Reading a nanobody interface with phosphohistidine phosphatase SixA

The target is SixA from an Actinomycetes bacterium: MVGARARAAGRQQDHSAVRRVRRPAPARVPGPRARLSLRLFLIRHADAEAGDPDELRRLSPAGREQARALGEQLAADGVRADAVLTSPLLRARETGEALADALDCTSEPSDALAPGATAAAVRSAVEGRGETVVVVGHQPDCGQIAAELGDGTEPRFPPAGMLELHLPGASTS

The starting binder is a nanobody: DVQLVESGGGLVQPGGSLRLSCAASESTLGLLVLAWYRQGPGEQRELVAVIYPNDNTSYADSVKGRFTISRDNAKNMVYLLMSNLRPEDTAVYYCNRFGREPWGQGTQVTVSS

In silico complex, binder last:
Amino acid sequence: MVGARARAAGRQQDHSAVRRVRRPAPARVPGPRARLSLRLFLIRHADAEAGDPDELRRLSPAGREQARALGEQLAADGVRADAVLTSPLLRARETGEALADALDCTSEPSDALAPGATAAAVRSAVEGRGETVVVVGHQPDCGQIAAELGDGTEPRFPPAGMLELHLPGASTS
Amino acid sequence: DVQLVESGGGLVQPGGSLRLSCAASESTLGLLVLAWYRQGPGEQRELVAVIYPNDNTSYADSVKGRFTISRDNAKNMVYLLMSNLRPEDTAVYYCNRFGREPWGQGTQVTVSS
Repeated sequence: MVGARARAAGRQQDHSAVRRVRRPAPARVPGPRARLSLRLFLIRHADAEAGDPDELRRLSPAGREQARALGEQLAADGVRADAVLTSPLLRARETGEALADALDCTSEPSDALAPGATAAAVRSAVEGRGETVVVVGHQPDCGQIAAELGDGTEPRFPPAGMLELHLPGASTS
Repeated sequence: DVQLVESGGGLVQPGGSLRLSCAASESTLGLLVLAWYRQGPGEQRELVAVIYPNDNTSYADSVKGRFTISRDNAKNMVYLLMSNLRPEDTAVYYCNRFGREPWGQGTQVTVSS
């Protein structure tokens, strides 16, 4: 009996299905074509102040704390990111920098994550970046990307909201 | 890395118009977030206009209605059409990937009588 229902998640309208539910291991080890899977951490930038123009919105004090706390949580959970990619907008870059600091890695901007990002653009951007990649983007993109890359359900992403996705890695055959 | 080279600056009278050009070194211009910045004497660089891959644009309040950012992906060019220029528009103008290094040399625009 797994899937303990920490009632904080609410029933099944729970779109925070980011809860680290582990997939059962397959009955036997597949052949070489299933060598790697990608762990993708899809994150909406943390809370931001107003700015003129909008692109200059920086993280609010609350947003800085959100980003710091999320990074510390990921580190405490043992996450080792091979890359942190962000939207080039300042609020996303600041979020990614806080995450990268906590994860002892670097953060870099990717135009693929700018407002309007698609699942296809994100897949292309993370290709070849390792087994664990963190990406920081915007709403509504994050919800739409999560639905397409996941189970079709469009989860909500509050500021600094996160979903962990497990995607098939590139197979060569 | 994409190299961006600004040109088209010059001396113009108040109320005049000028089009700045930005040549990109690669054919993927349409996939980039591109922006124009300007820096007046002794001032910090300020963001003027942004164009996104989906062709959405954004402008600083100080230039809305007077400036238009656009691009021509076939020519790997980004433009800034400046109309109704004012002395306070005097600055070095930079084309850049939304604040990322490296910066180009910029192109000087001087609005003066």

The site consists mostly of target loops, which supply D52, P53, E55, L56, P88, L89, P109 and A114 to G116, while R93 and D111 lie in helices. It mixes acidic side chains with nonpolar proline and leucine surfaces. The binder meets it with all three CDRs and with framework residues L47 and D61. Numbering runs sequentially along each chain and follows no antibody scheme.

All structures and binding outcomes here come from computation, and none has been measured. Each candidate is compared with the baseline, the best design so far.

The first candidate is R100I, in CDR3. Binder R100 forms a salt bridge with target D111, rests against P109 and hydrogen bonds to its backbone. The mutation is predicted to be deleterious. Isoleucine only grazes P109, and the pose shifts, bringing binder L47 against target E55. The short, branched side chain probably offers too little in exchange for the contacts it gives up.

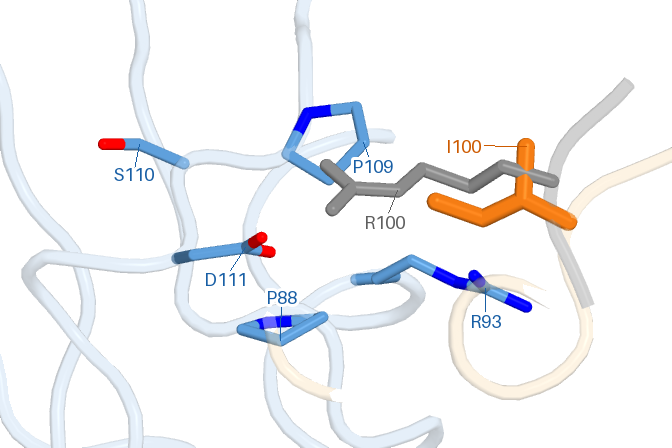
R100I near target P109 and D111, with the old side chain gray, the new one orange and target residues blue. Throughout, dashed lines are the polar contacts of just the one model drawn; only those that persist from model to model count as bonds in the text.

R97K/F98Y changes neighbors in CDR3. Binder R97 pairs with target D111, and F98 lies against target E55, P88 and L89. The pair is predicted to be strongly deleterious, and no reliable binding pose emerges. Lysine keeps the charge but lacks arginine's reach and flat hydrogen-bonding group, while tyrosine adds a hydroxyl near nonpolar surface. Either could be responsible.

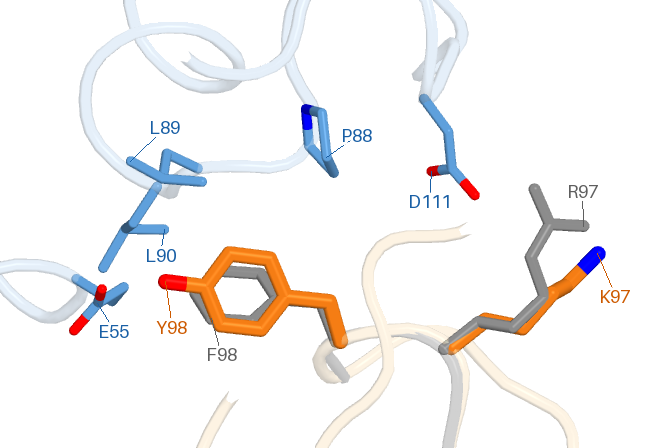
R97K/F98Y laid onto the baseline pose, beside target E55, P88, L89 and D111.

Next comes D55G/E101D, in CDR2 and CDR3, where neither original residue keeps steady contact with the target. The change is predicted to be beneficial, and both mutations enter the baseline. The new residues make no lasting contact either, so contacts do not explain the gain. Glycine might ease a turn or remove unfavorable charge near an acidic site, but its effect cannot be separated from that of E101D.

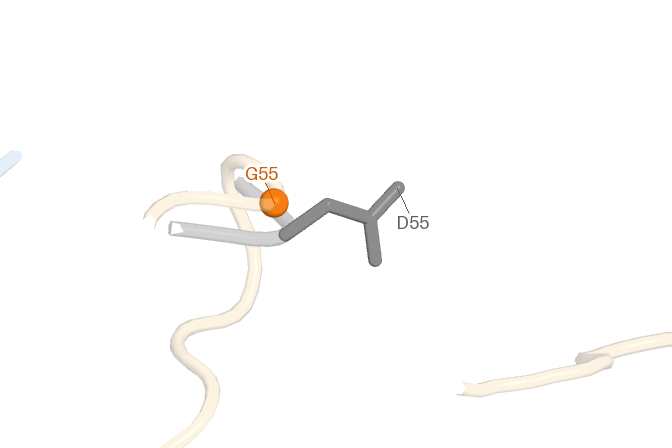
D55G, with no target residue close enough to be drawn.

Y52R replaces a CDR2 tyrosine that hydrogen bonds to target E55 and fits against E55, L89, A114 and P115. The prediction is strongly deleterious, with no dependable placement of the binder. Arginine might seem a natural partner for glutamate, but most of these neighbors are nonpolar, and a flexible, charged chain is probably a poor substitute for the ring.

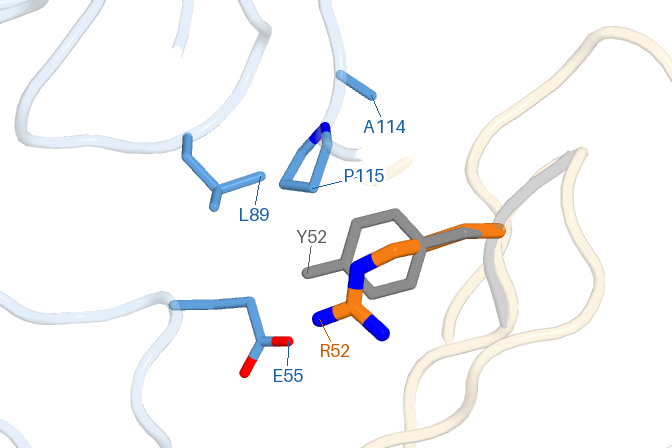
Y52R laid onto the baseline pose, among target E55, L89, A114 and P115.

In V50D/R97Y, the mutated residues are a CDR2 valine touching target E55 and the arginine paired with target D111. Together the mutations are predicted to be highly deleterious, and the complex cannot be modelled with confidence. Aspartate would put a negative charge beside E55, and tyrosine cannot form the salt bridge. Both are plausible costs.

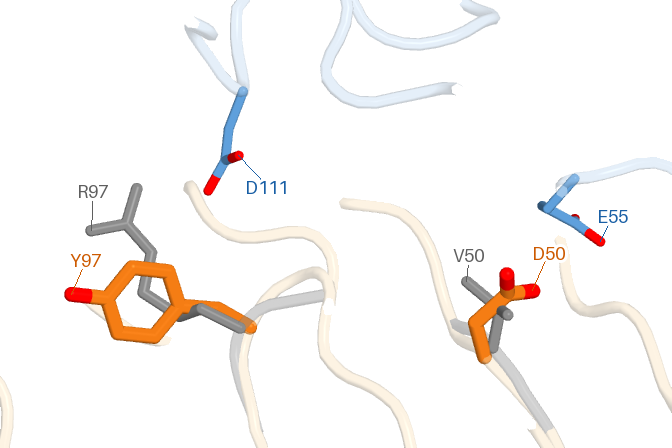
V50D/R97Y laid onto the baseline pose, near target E55 and D111.

V33Y/N54M involves CDR1 and CDR2. Binder V33 sits against target P88 and D111 and makes a backbone hydrogen bond to D111, whereas N54 just brushes P115 and G116. This candidate is predicted to be strongly deleterious and has no trustworthy pose. A tyrosine may be too bulky for the space valine fills, although methionine could also contribute.

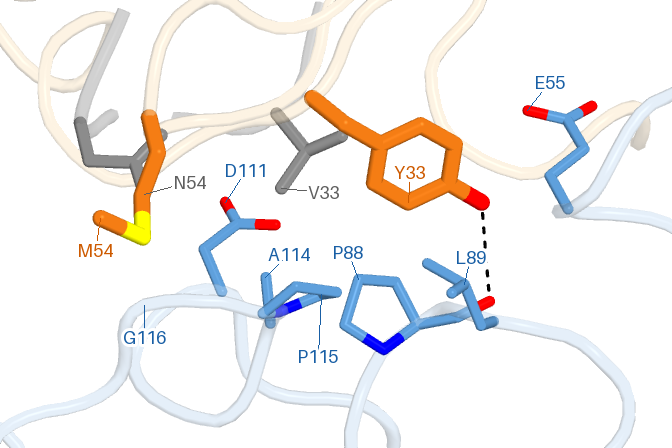
V33Y/N54M with target P88, D111, P115 and G116.

R100Y returns to the CDR3 arginine, which in the current baseline touches target P109 and pairs with D111. It is predicted to be beneficial and is carried forward. Tyrosine makes only light contact with target R93 and P109, so the salt bridge at this position appears dispensable, and its loss alone cannot account for R100I. A long, flat ring may suit this edge better than a branched chain, or gain by removing positive charge near R93, but such faint contacts leave the reason uncertain.

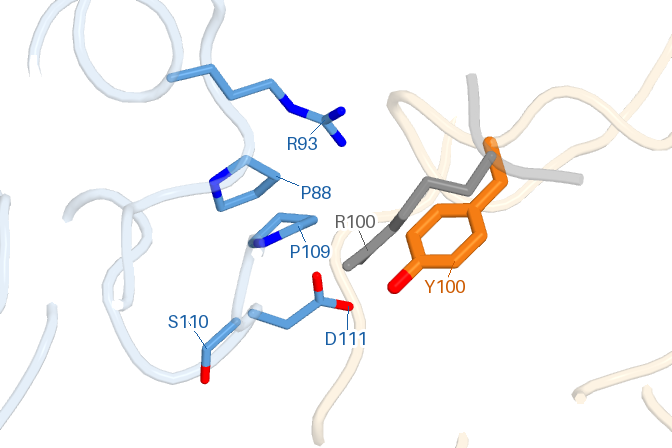
R100Y near target R93, P109 and D111.

Y52N/N54H alters the tyrosine that meets target E55, L89, A114 and P115, along with the asparagine skimming P115 and G116. A strongly deleterious effect is predicted, and the binder finds no convincing pose. Asparagine can hydrogen bond but cannot cover the same surface. Loss of the ring would fit the Y52R result, though histidine's share is unknown.

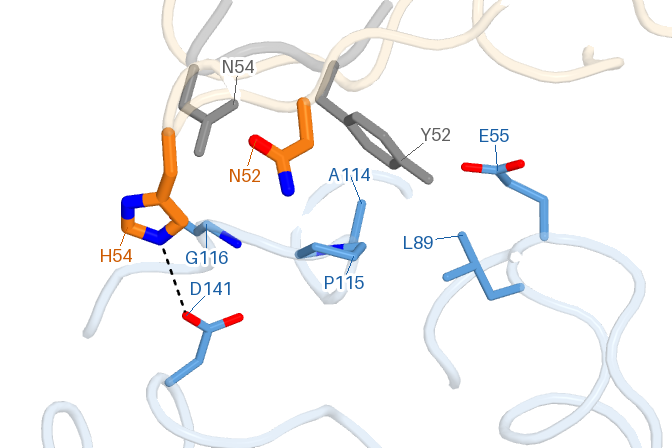
Y52N/N54H near target E55, L89, A114, P115 and G116.

L31H/L32Y replaces CDR1 leucines that are both in marginal contact with target D111. It is predicted to be deleterious. The new rings touch D111 just as lightly, so the interface offers no clear explanation. The leucines may help shape the loop that presents binder V33.

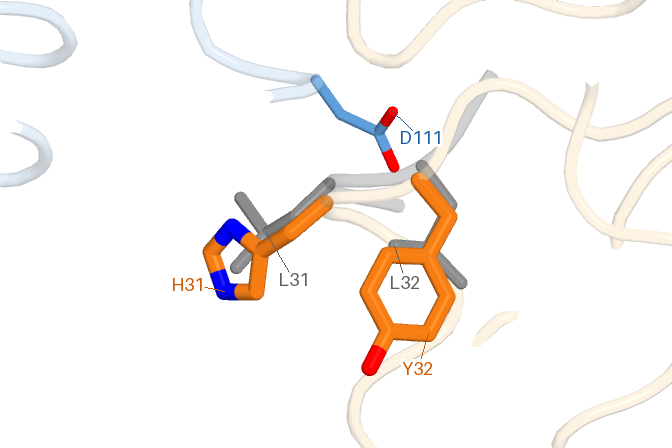
L31H/L32Y beside target D111.

G30S adds a small side chain at a CDR1 position with no persistent target contact. The mutation is predicted to be neutral, and the baseline keeps glycine. Serine also stays clear of the target. Binder V33 loses its contact with target P88, apparently at little net cost.

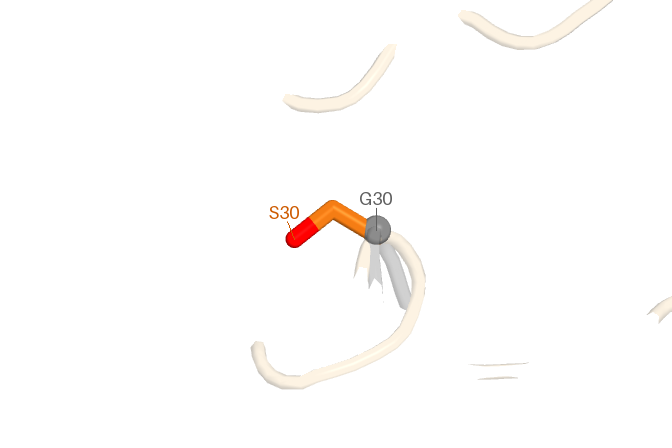
G30S, with the old binder laid onto the new pose and no target residue near enough to draw.

Y52F/F98L changes the tyrosine bonded to target E55 and lying against L89, A114 and P115, and the phenylalanine lying against E55, P88 and L89. Although both substitutions are conservative, the pair is predicted to be strongly deleterious. The new residues keep the same neighbors, but position 52 loses its hydrogen bond to E55. That missing hydroxyl, leucine's smaller and nonplanar surface, or both may explain the drop.

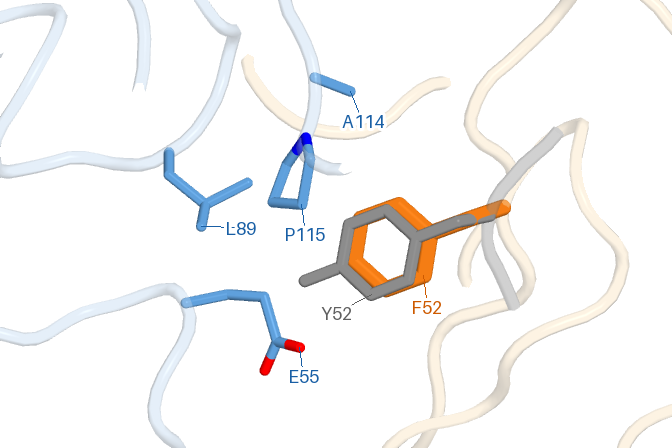
Y52F, from the Y52F/F98L candidate, with target E55, L89, A114 and P115.

L34M/Y59Q combines mutations in CDR1 and CDR2. Binder L34 has no steady target contact, and Y59 lightly touches target D52 and P53. The combination is predicted to be beneficial, and the baseline takes on both. Methionine remains away from the target, glutamine grazes only D52, and binder L47 gains contact with target E55. A subtle adjustment in seating is possible, but that L47 contact also appeared with R100I, so it is no explanation by itself.

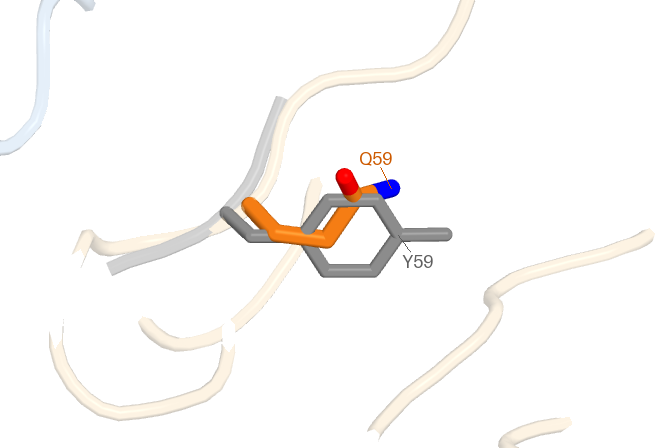
Y59Q, from the L34M/Y59Q candidate, with no target residue close enough to be drawn.

F98N mutates the CDR3 phenylalanine alone, which now contacts target L56 as well as E55, P88 and L89. The predicted effect is strongly deleterious, and no credible pose remains. A small polar amide would leave much of this leucine and proline surface uncovered, which suggests that nonpolar contact here is central.

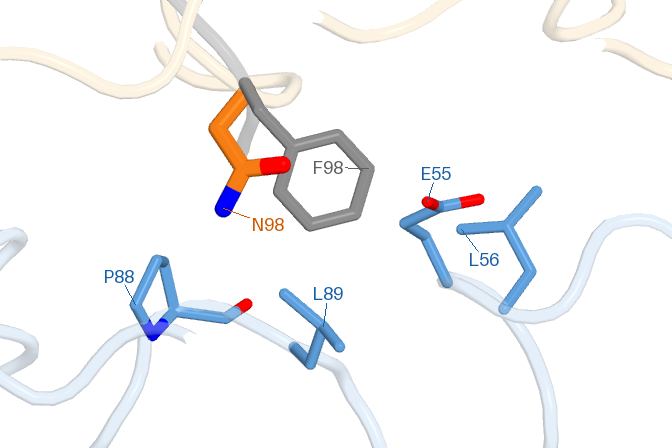
F98N laid onto the baseline pose, among target E55, L56, P88 and L89.

F98W puts a larger ring against the same target residues, E55, L56, P88 and L89. It is predicted to be strongly deleterious. Tryptophan retains all these neighbors and even adds a hydrogen bond to the backbone of P88, so the contacts do not account for the loss. Its bulk may strain the fit, and an extra hydrogen bond need not mean a better interface.

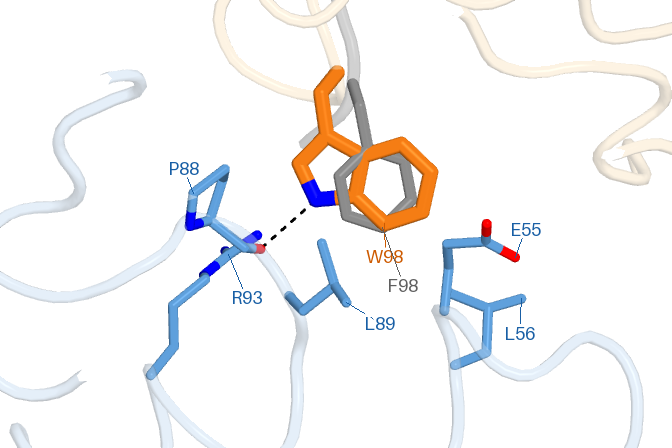
F98W with target E55, L56, P88, L89 and R93.

V33I/F98V enlarges the valine beside target P88 and D111 and shrinks the phenylalanine beside E55, L56, P88 and L89. This pairing is predicted to be severely deleterious, leaving the pose unresolved. Valine probably underfills the space at 98, and isoleucine may crowd position 33, though neither is tested alone.

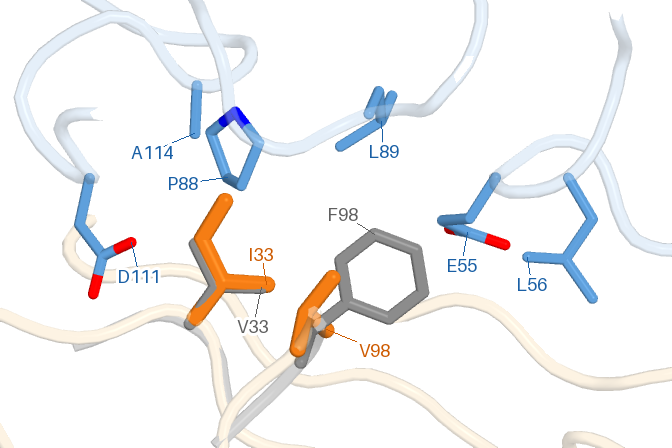
V33I/F98V laid onto the baseline pose, near target E55, L56, P88, L89 and D111.

The best design carries L34M/D55G/Y59Q/R100Y/E101D and is predicted to bind far better than the start, with a confidently modelled interface. Its sequence is: DVQLVESGGGLVQPGGSLRLSCAASESTLGLLVMAWYRQGPGEQRELVAVIYPNGNTSQADSVKGRFTISRDNAKNMVYLLMSNLRPEDTAVYYCNRFGYDPWGQGTQVTVSS

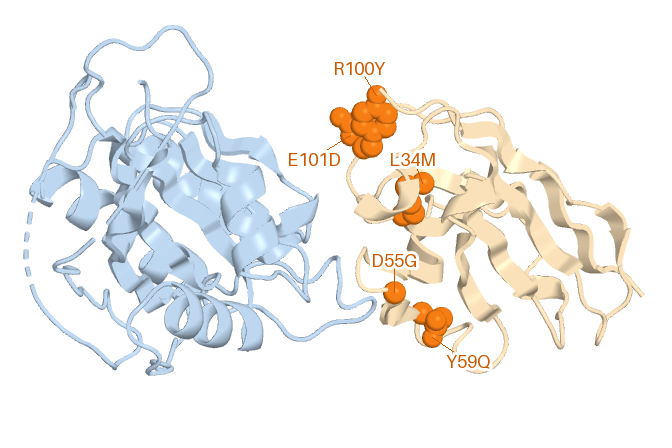
The final complex, with the target pale blue, the binder pale orange and side chains that differ from the start as orange spheres.

For this target, the predictions favor keeping the starting core. Binder position 98 suits phenylalanine against target E55, L56, P88 and L89, since both a smaller polar group and a larger ring do much worse. Position 52 suits tyrosine, whose ring covers L89, A114 and P115 while it hydrogen bonds to E55. Binder L47, V50 and S58 also surround E55, and binder D61 makes a backbone hydrogen bond to target D52 despite their like charges. Target D111 is held by binder R97 and the backbone of V33. Arginine at 97 and compact, nonpolar valines at 33 and 50 look safest, although that evidence comes only from paired mutations.

The predictions argue against resizing these core side chains, removing their polar bonds to target E55 and D111, or placing an acid beside E55. The modelled gains come from residues with little or no direct contact, and only tyrosine at 100 is shown to help on its own.